User: What chemical problem does this site on the NAD(P)H-dependent oxidoreductase from a Solirubrobacterales bacterium pose for a 75-residue minibinder?

Target: MNQTSLHPGFNPNVIAIVGNQRPDSRTLRLASGVADGLAAQLGETPAVAIDLVNLPLEDGAFSPELNELVRTAQVVIAASPTVMGSYSGLLKLFLDGLPEAALLEKTGIPLMIARQARHAMAADVHLRPALLELGATCSTPSLVALEAELASLGAEGLVTAWLERSGNWLAGIPA

Starting binder: GPERFRGPIEFGGLLLAIEVEDVNRPPTYIVEDEDGDDSIRIRVFRRDNVVEVRVRRESSGFELIFRFPLIEDDD

This is the structural model for those sequences.
């Protein structure tokens, strides 16, 4: 008899991992909005967000508790601003700390904010392949927001638009 | 009327039951372990249609941000 069935708690199925070097970033706000929307549509509230900049490092690594959170998640949003034409080193540090095949049988969603239009492909060129290497299924479009789009539409507008474009993917997720 | 949020939240092997009657007055809670060697800081915020519950283990600084939808019931 598994003792965990006697003490119900929330094991979040939708998580957002945010690798901005500044806390409480627009990247966190956007990623959190996507996580909220997905969790609501999947009936998997609460969503959980992790602002990596707020987490301590021990010998250059994040806490093993973060690996356990990832292990139980069904959907992982990996979010970063564009840094040097790619995603942030902070997000890379998190990804490098995951066990081999950590995202197997999970949905990975790349999310990036870009200042310049020429970097709009960074999510698909750099971040999506990293998630695929970890075994993720990356079936949705990446969410890529130019800073000008974020300023004009707000996070809510971008989340709504992305959820609409991703509707077929959401219909395919098992209950 | 003030929106309400109720747990539970699982964090670091602990099952936390929290009831907040007024999410517009963001409380801070501290839950200590039995030995007093560690504590969990809980901060609650209202963000539009979401209650944001930030839970941090003080000894390590490990933090999660739980995001509950606001639920208006009893109408």
């Amino acid at each position: 008899m598994n003792q965990t069935s006697l003490h119900p708690g929330f094991n979040p199925n939708v998580i957002a991992i945010v690798g901005n070097q500044r806390p409480d970033s627009r990247t966190l706000r956007l990623a959190s909005g996507v996580a909220d929307g997905l969790a609501a549509q999947l009936g998997e509230t609460p969503a959980v967000a992790i602002d990596l900049v707020n987490l301590p490092l021990e010998d250059g690594a994040f806490s093993p508790e973060l690996n356990e959170l990832v292990r139980t998640a069904q959907v992982v949003i990996a979010a970063s601003p564009t840094v040097m034409g790619s995603y942030s080193g902070l997000l890379k540090l998190f990804l490098d700390g995951l066990p081999e095949a950590a995202l197997l049988e999970k949905t990975g969603i790349p999310l990036m904010i870009a200042r310049q239009a020429r970097h709009a492909m960074a999510a698909d060129v750099h971040l999506r392949p990293a998630l695929l290497e970890l075994g993720a299924t990356c079936s949705t479009p990446s969410l890529v927001a130019l800073e000008a789009e974020l300023a004009s539409l707000g996070a809510e507008g971008l989340v709504t638009a992305w959820l609409e474009r991703s509707g077929n993917w959401l219909a395919g997720i098992p209950a | 009327g003030p929106e309400r949020f109720r747990g539970p939240i699982e964090f670091g092997g602990l099952l936390l039951a929290i009831e907040v009657e007024d999410v517009n007055r963001p409380p801070t809670y501290i839950v200590e372990d039995e030995d007093g060697d560690d504590s969990i800081r809980i901060r609650v915020f209202r963000r539009d249609n979401v209650v944001e519950v930030r839970v941090r283990r003080e000894s390590s600084g490990f933090e999660l941000i739980f995001r509950f939808p606001l639920i208006e019931d009893d109408d």

Advisor: A largely nonpolar strand lies among loops and charged helices, so a binder must cover greasy side chains while satisfying the polar groups around them. Initially, the binder's sixth strand pairs with the target's, hydrogen bonding backbone to backbone from I65 to target A49 and from R67 to target A47. Binder R54, R57 and R67 form salt bridges with target D24, E65 and D36, respectively. All structures and effects here are computed predictions, with no binding measurements behind them.

User: What do E10P, G12T and F62L do?

Advisor: They are predicted to stabilize the complex, and this design becomes the parent. In the sixth strand, L62 covers target L55, E65 and L66 as phenylalanine did, so an aromatic ring seems unnecessary. The pose shifts: P10 loses the glutamate's faint contacts, and loop residue T12 brushes target F10 and N11, where glycine grazed E65. No single contact explains the gain.

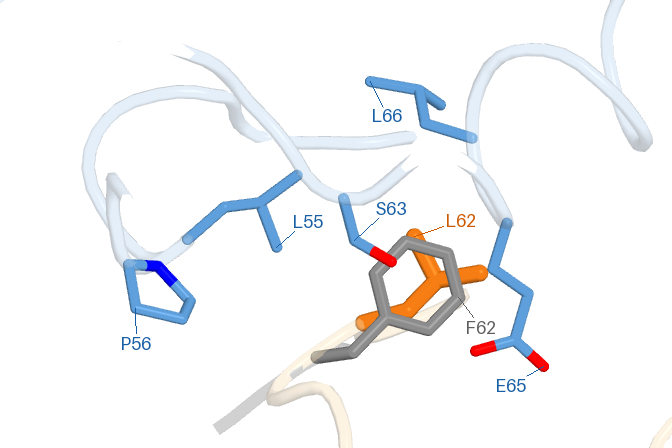
F62L near target L55, E65 and L66, with the old side chain gray, the new orange and target residues blue. Throughout, dashed lines are the polar contacts of just the one model drawn; only those that persist from model to model count as bonds in the text.

User: And P8T, A17P and V55A?

Advisor: This step is also predicted to stabilize the complex and is carried forward. T8, in the first strand, now grazes target P46, while positions 17 and 55 still make no lasting contact. The benefit may be indirect: binder P10 settles against target P12 and binder T12 hydrogen bonds to target E65, although binder F66 leaves target F10.

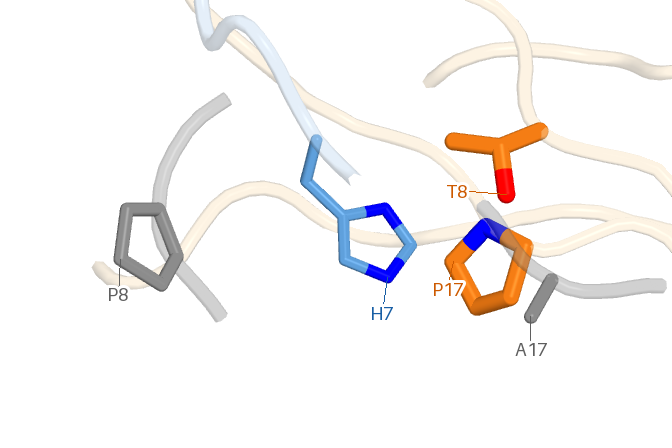
P8T and A17P with target H7, the old binder overlaid on the new pose.

User: What about F11Q, R54F and R56E?

Advisor: They are predicted to destabilize the complex sharply, leaving no reliable binding mode, so the parent stays. F11 had only skimmed the target, but in the fifth strand R54 paired with target D24 and R56 hydrogen bonded to the backbone of target N54. Phenylalanine cannot form a salt bridge, and glutamate lacks arginine's hydrogen bond donors; either loss could matter.

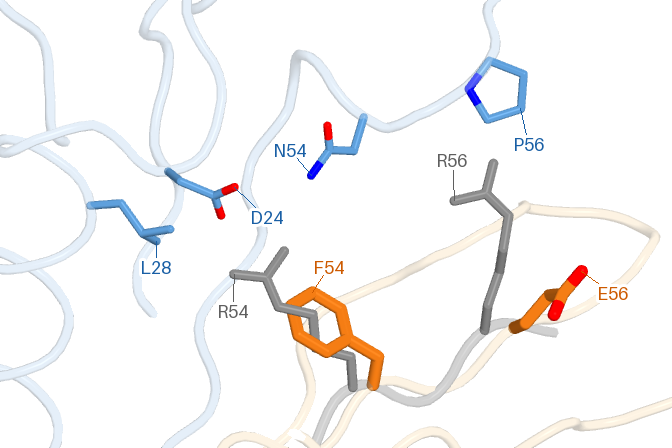
R54F and R56E overlaid on the parent's pose, near target D24 and N54.

User: How do F11Y, S60W and F66I fare?

Advisor: The trio is predicted to destabilize the complex and is dropped. Loop residue S60 hydrogen bonded to target E65, whereas tryptophan only rests against it, and binder T12 loses its bond there too. Y11 makes no lasting contact, and I66 keeps phenylalanine's contacts with target P46 and V48. Losing polar partners for the glutamate is a plausible cost.

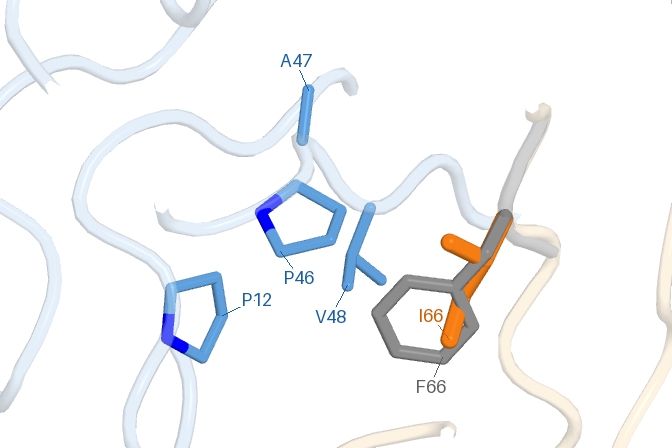
F66I beside target P46, A47 and V48.

User: What happens with L16I, G36R and R67N?

Advisor: Together they are predicted to stabilize the complex, giving a new parent. Unlike glycine, R36 reaches from its loop to form a salt bridge with target E65, a likely contributor. Position 16 stays off the interface, and N67 only grazes target S32, which arginine lay against, and D36. Binder E52 also pairs with target R29, though binder R47 and R54 approach that same positive charge.

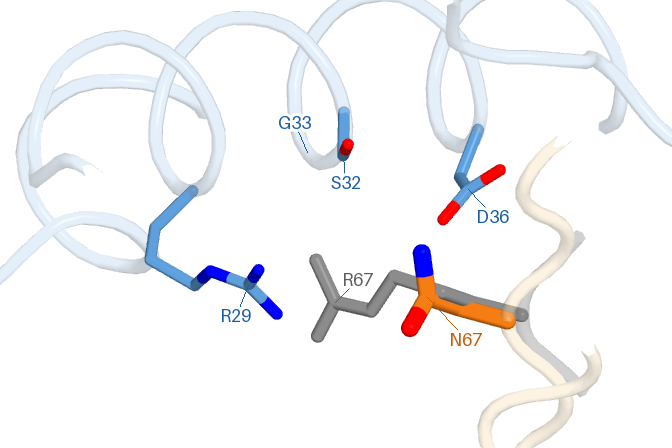
R67N near target R29, S32 and D36.

User: And F11Y, Y29F and I42V?

Advisor: Predicted stability is essentially unchanged, and the parent stays. Either ring at binder position 11 merely skims target E65, while strand positions 29 and 42 make no lasting contact before or after. Conservative changes at such places appear tolerated.

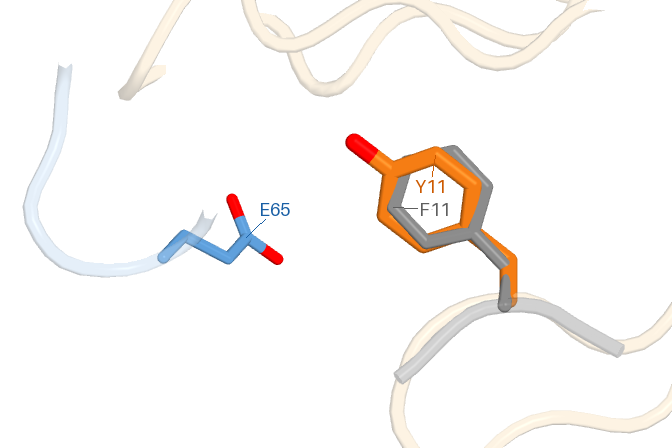
F11Y beside target E65.

User: What about P10T, D35L and I65S?

Advisor: These are predicted to destabilize the complex strongly and are discarded. Proline sat against target P12 and P46; threonine lies against target G9 and F10 in a shifted pose. S65 keeps the backbone bond to target A49 but loses isoleucine's contact with target L28, and L35 loses a faint touch on target N2. Reduced nonpolar packing may be responsible, along with the lost bond from binder T12 to target E65.

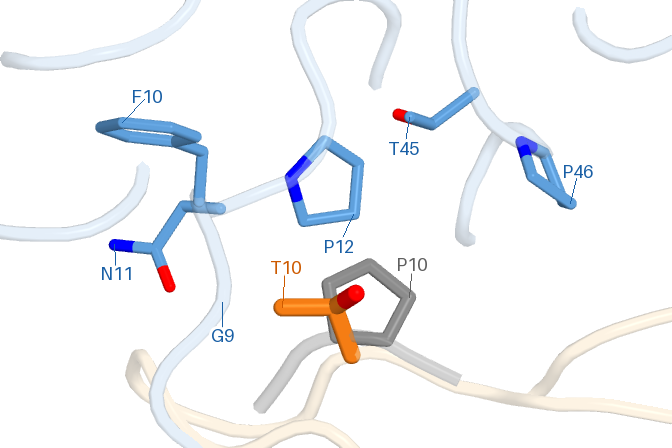
P10T among target G9, F10, P12 and P46.

User: What do S60F and F66I do?

Advisor: The pair is predicted to destabilize the complex greatly, so the parent stands. F60 replaces serine's hydrogen bond to target E65 with simple packing, and I66 keeps target V48 but loses A47. The pose moves, and binder T12 again releases target E65. Both steps combining an aromatic residue at 60 with I66 fare poorly, so the two effects cannot be separated.

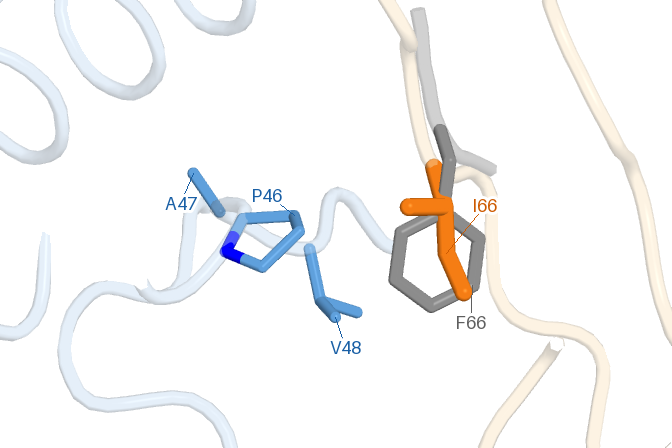
F66I near target P46, A47 and V48.

User: And F11Y, R41E and N67R?

Advisor: They leave predicted stability about level and are not adopted. Y11 still skims target E65, and the charge reversal at 41 lies off the interface. R67 brushes more of the target helix than asparagine did, from R29 to D36, but only lightly, while binder E52 loses its salt bridge.

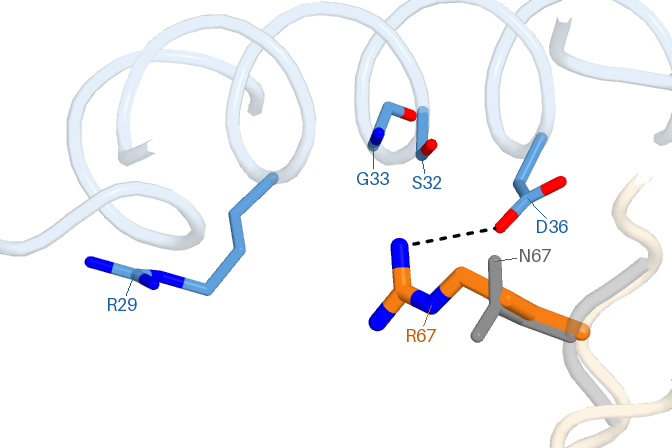
N67R along target R29, S32, G33 and D36.

User: How about D35Y, R47N and L64R?

Advisor: This combination is predicted to destabilize the complex severely, with no dependable pose, and is set aside. D35 had little contact, and R47 lay against the like-charged target R29. L64, in the pairing strand, covered target V48, I50 and L69. Putting a charge on that nonpolar patch is the likeliest problem, because it would have to shed water without compensation.

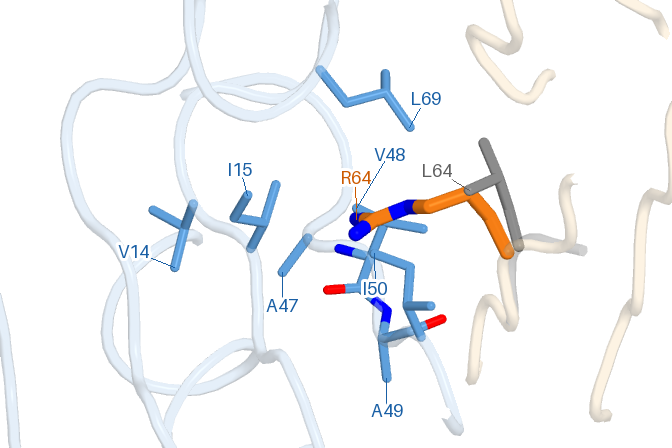
L64R overlaid on the parent's pose, near target V48, I50 and L69.

User: What do R36M, I65R and F68W change?

Advisor: They are predicted to destabilize the complex substantially, and the parent is retained. R65 keeps isoleucine's contacts and adds salt bridges to target D24 and D51, while W68 rests on target P46 as phenylalanine did. However, M36 loses the bridge to target E65, and binder E52 loses its bridge to target R29. New ion pairs evidently do not guarantee a better design.

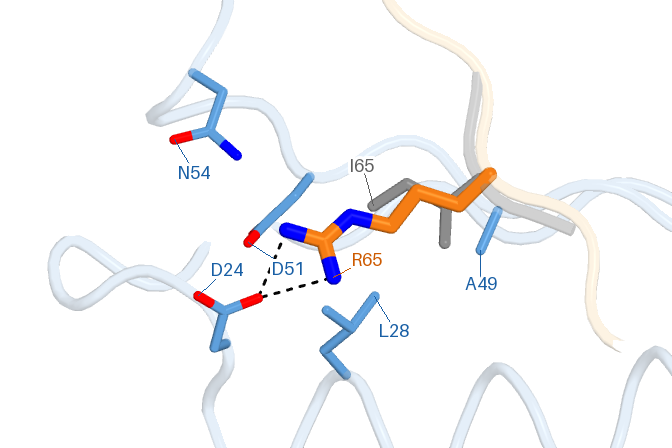
I65R near target D24, L28, A49 and D51.

User: And L14F, L64E and F66I?

Advisor: The step is predicted to destabilize the complex heavily, yields no trustworthy pose and is dropped. In the parent, L14 touches target T4, and F66 covers target A47 and V48. Earlier I66 variants still docked, which points toward the carboxylate on the nonpolar patch under 64, though F14 may contribute.

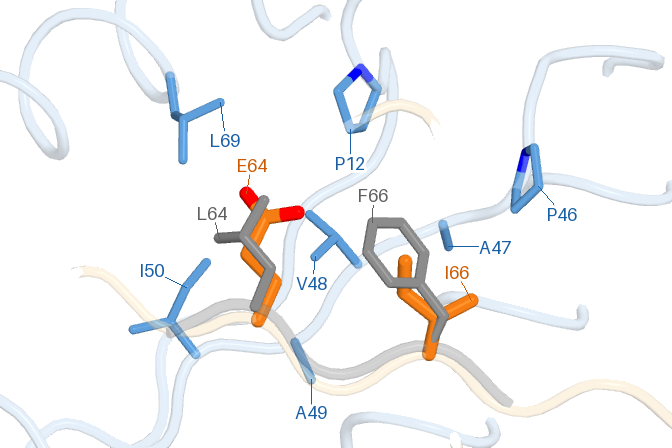
L64E and F66I overlaid on the parent's pose, near target A47, V48, I50 and L69.

User: What about L64D, F66Y and N67Q?

Advisor: They too are predicted to destabilize the complex drastically, without a credible pose, so the parent remains. N67 had only light contacts. Aspartate removes leucine's cover from target V48 and I50, and tyrosine brings a hydroxyl toward the same nonpolar strand; both could be costly.

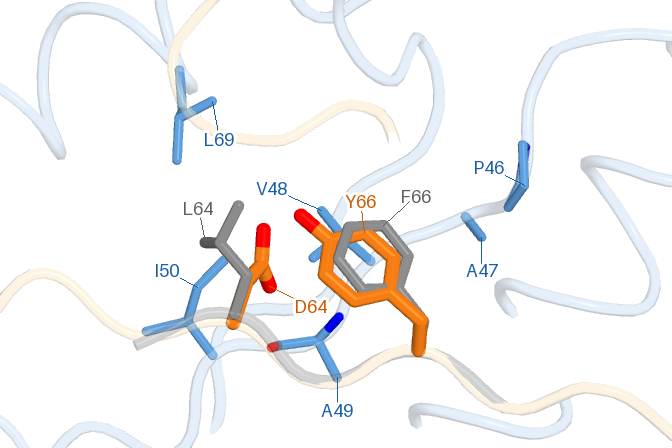
L64D and F66Y overlaid on the parent's pose, near target P46, V48 and I50.

User: And D35A with N67R?

Advisor: Predicted stability barely moves, and the parent is kept. A35 loses a faint touch on target N2. R67 lies against target S32 and pairs with D36, but binder E52 releases target R29, perhaps an even trade. Since restoring arginine is neutral twice, R67N probably did not drive the earlier gain.

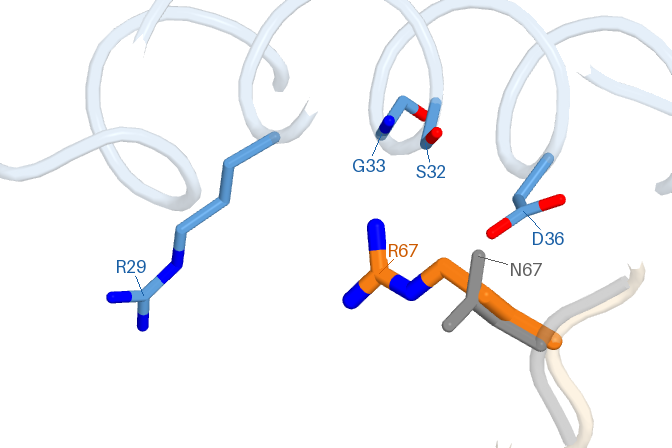
N67R beside target S32 and D36.

User: What follows from T12R, R54Y and F66T?

Advisor: They are predicted to destabilize the complex markedly, with no convincing pose, and are not kept. Three contacts are disturbed together: T12 hydrogen bonded to target E65 and touched L69, R54 paired with target D24, and F66 covered target A47 and V48. Arginine may be too bulky at 12, tyrosine lacks the charge, and threonine offers less nonpolar surface.

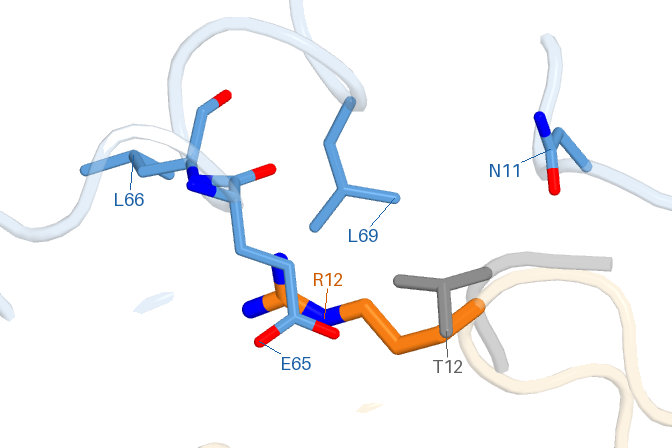
T12R overlaid on the parent's pose, near target E65, L66 and L69.

User: How about R36M, E63R and L64R?

Advisor: A large destabilization of the complex is predicted, again without a reliable pose, so the parent stays. Methionine cannot keep R36's bridge to target E65, and E63 had only grazed the target around I50 and N54. Every charged replacement of L64 coincides with a lost pose, although always alongside other mutations.

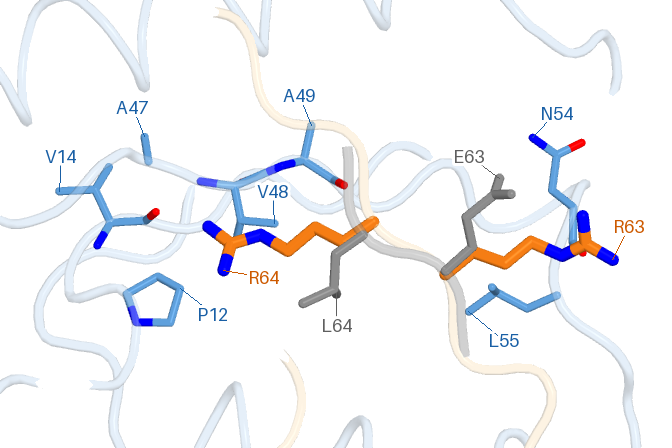
L64R and E63R overlaid on the parent's pose, near target V48, A49 and N54.

User: And L15V with D38S?

Advisor: These are predicted to stabilize the complex and are carried forward. In the second strand, V15 rests on target F10 as leucine did, and position 38 stays off the interface. Binder T8 now also reaches target F10, and binder R36 adds a bridge to target E68, though binder L62 and L64 leave target L69. Removing an aspartate near R36 may free it for the target's glutamates, but neither mutation is tested alone.

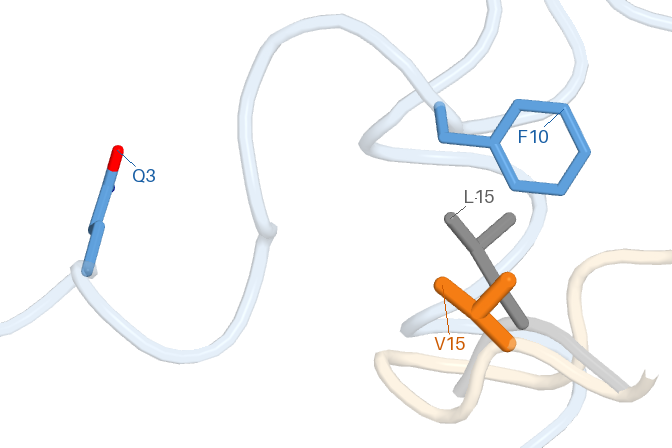
L15V near target Q3 and F10.

User: Which design is best overall, and what does this target want?

Advisor: The design from that last step is best, with a confidently modelled interface and far greater predicted stability than the start.

Final binder: GPERFRGTIPFTGLVIPIEVEDVNRPPTYIVEDEDRDSSIRIRVFRRDNVVEVRARRESSGLELIFNFPLIEDDD

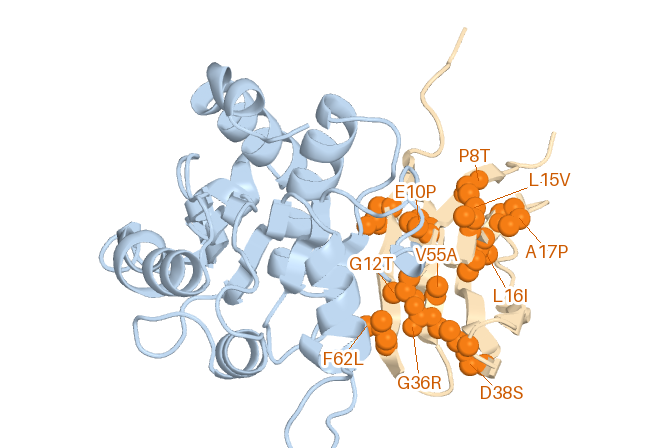
The final complex, with target pale blue, binder pale orange and side chains that differ from the start as orange spheres.

The predictions favor a nonpolar binder strand paired with the target's: L62 on target L66, L64 on V48 and I50, I65 bonded to A49 and covering L28, and F66 and F68 around P46. Compact residues at binder 8, 10 and 15 suit target F10.

Around this core, they favor hydroxyls at binder 12 and 60 and arginines at 36 and 57 for target E65, plus R54 for target D24 and R56 for the target's N54 backbone. Positions 11 and 67 appear more forgiving. Judging from combined mutations, avoid charge at 64, serine or arginine at 65, aromatics at 54, and an aromatic at 60 together with I66.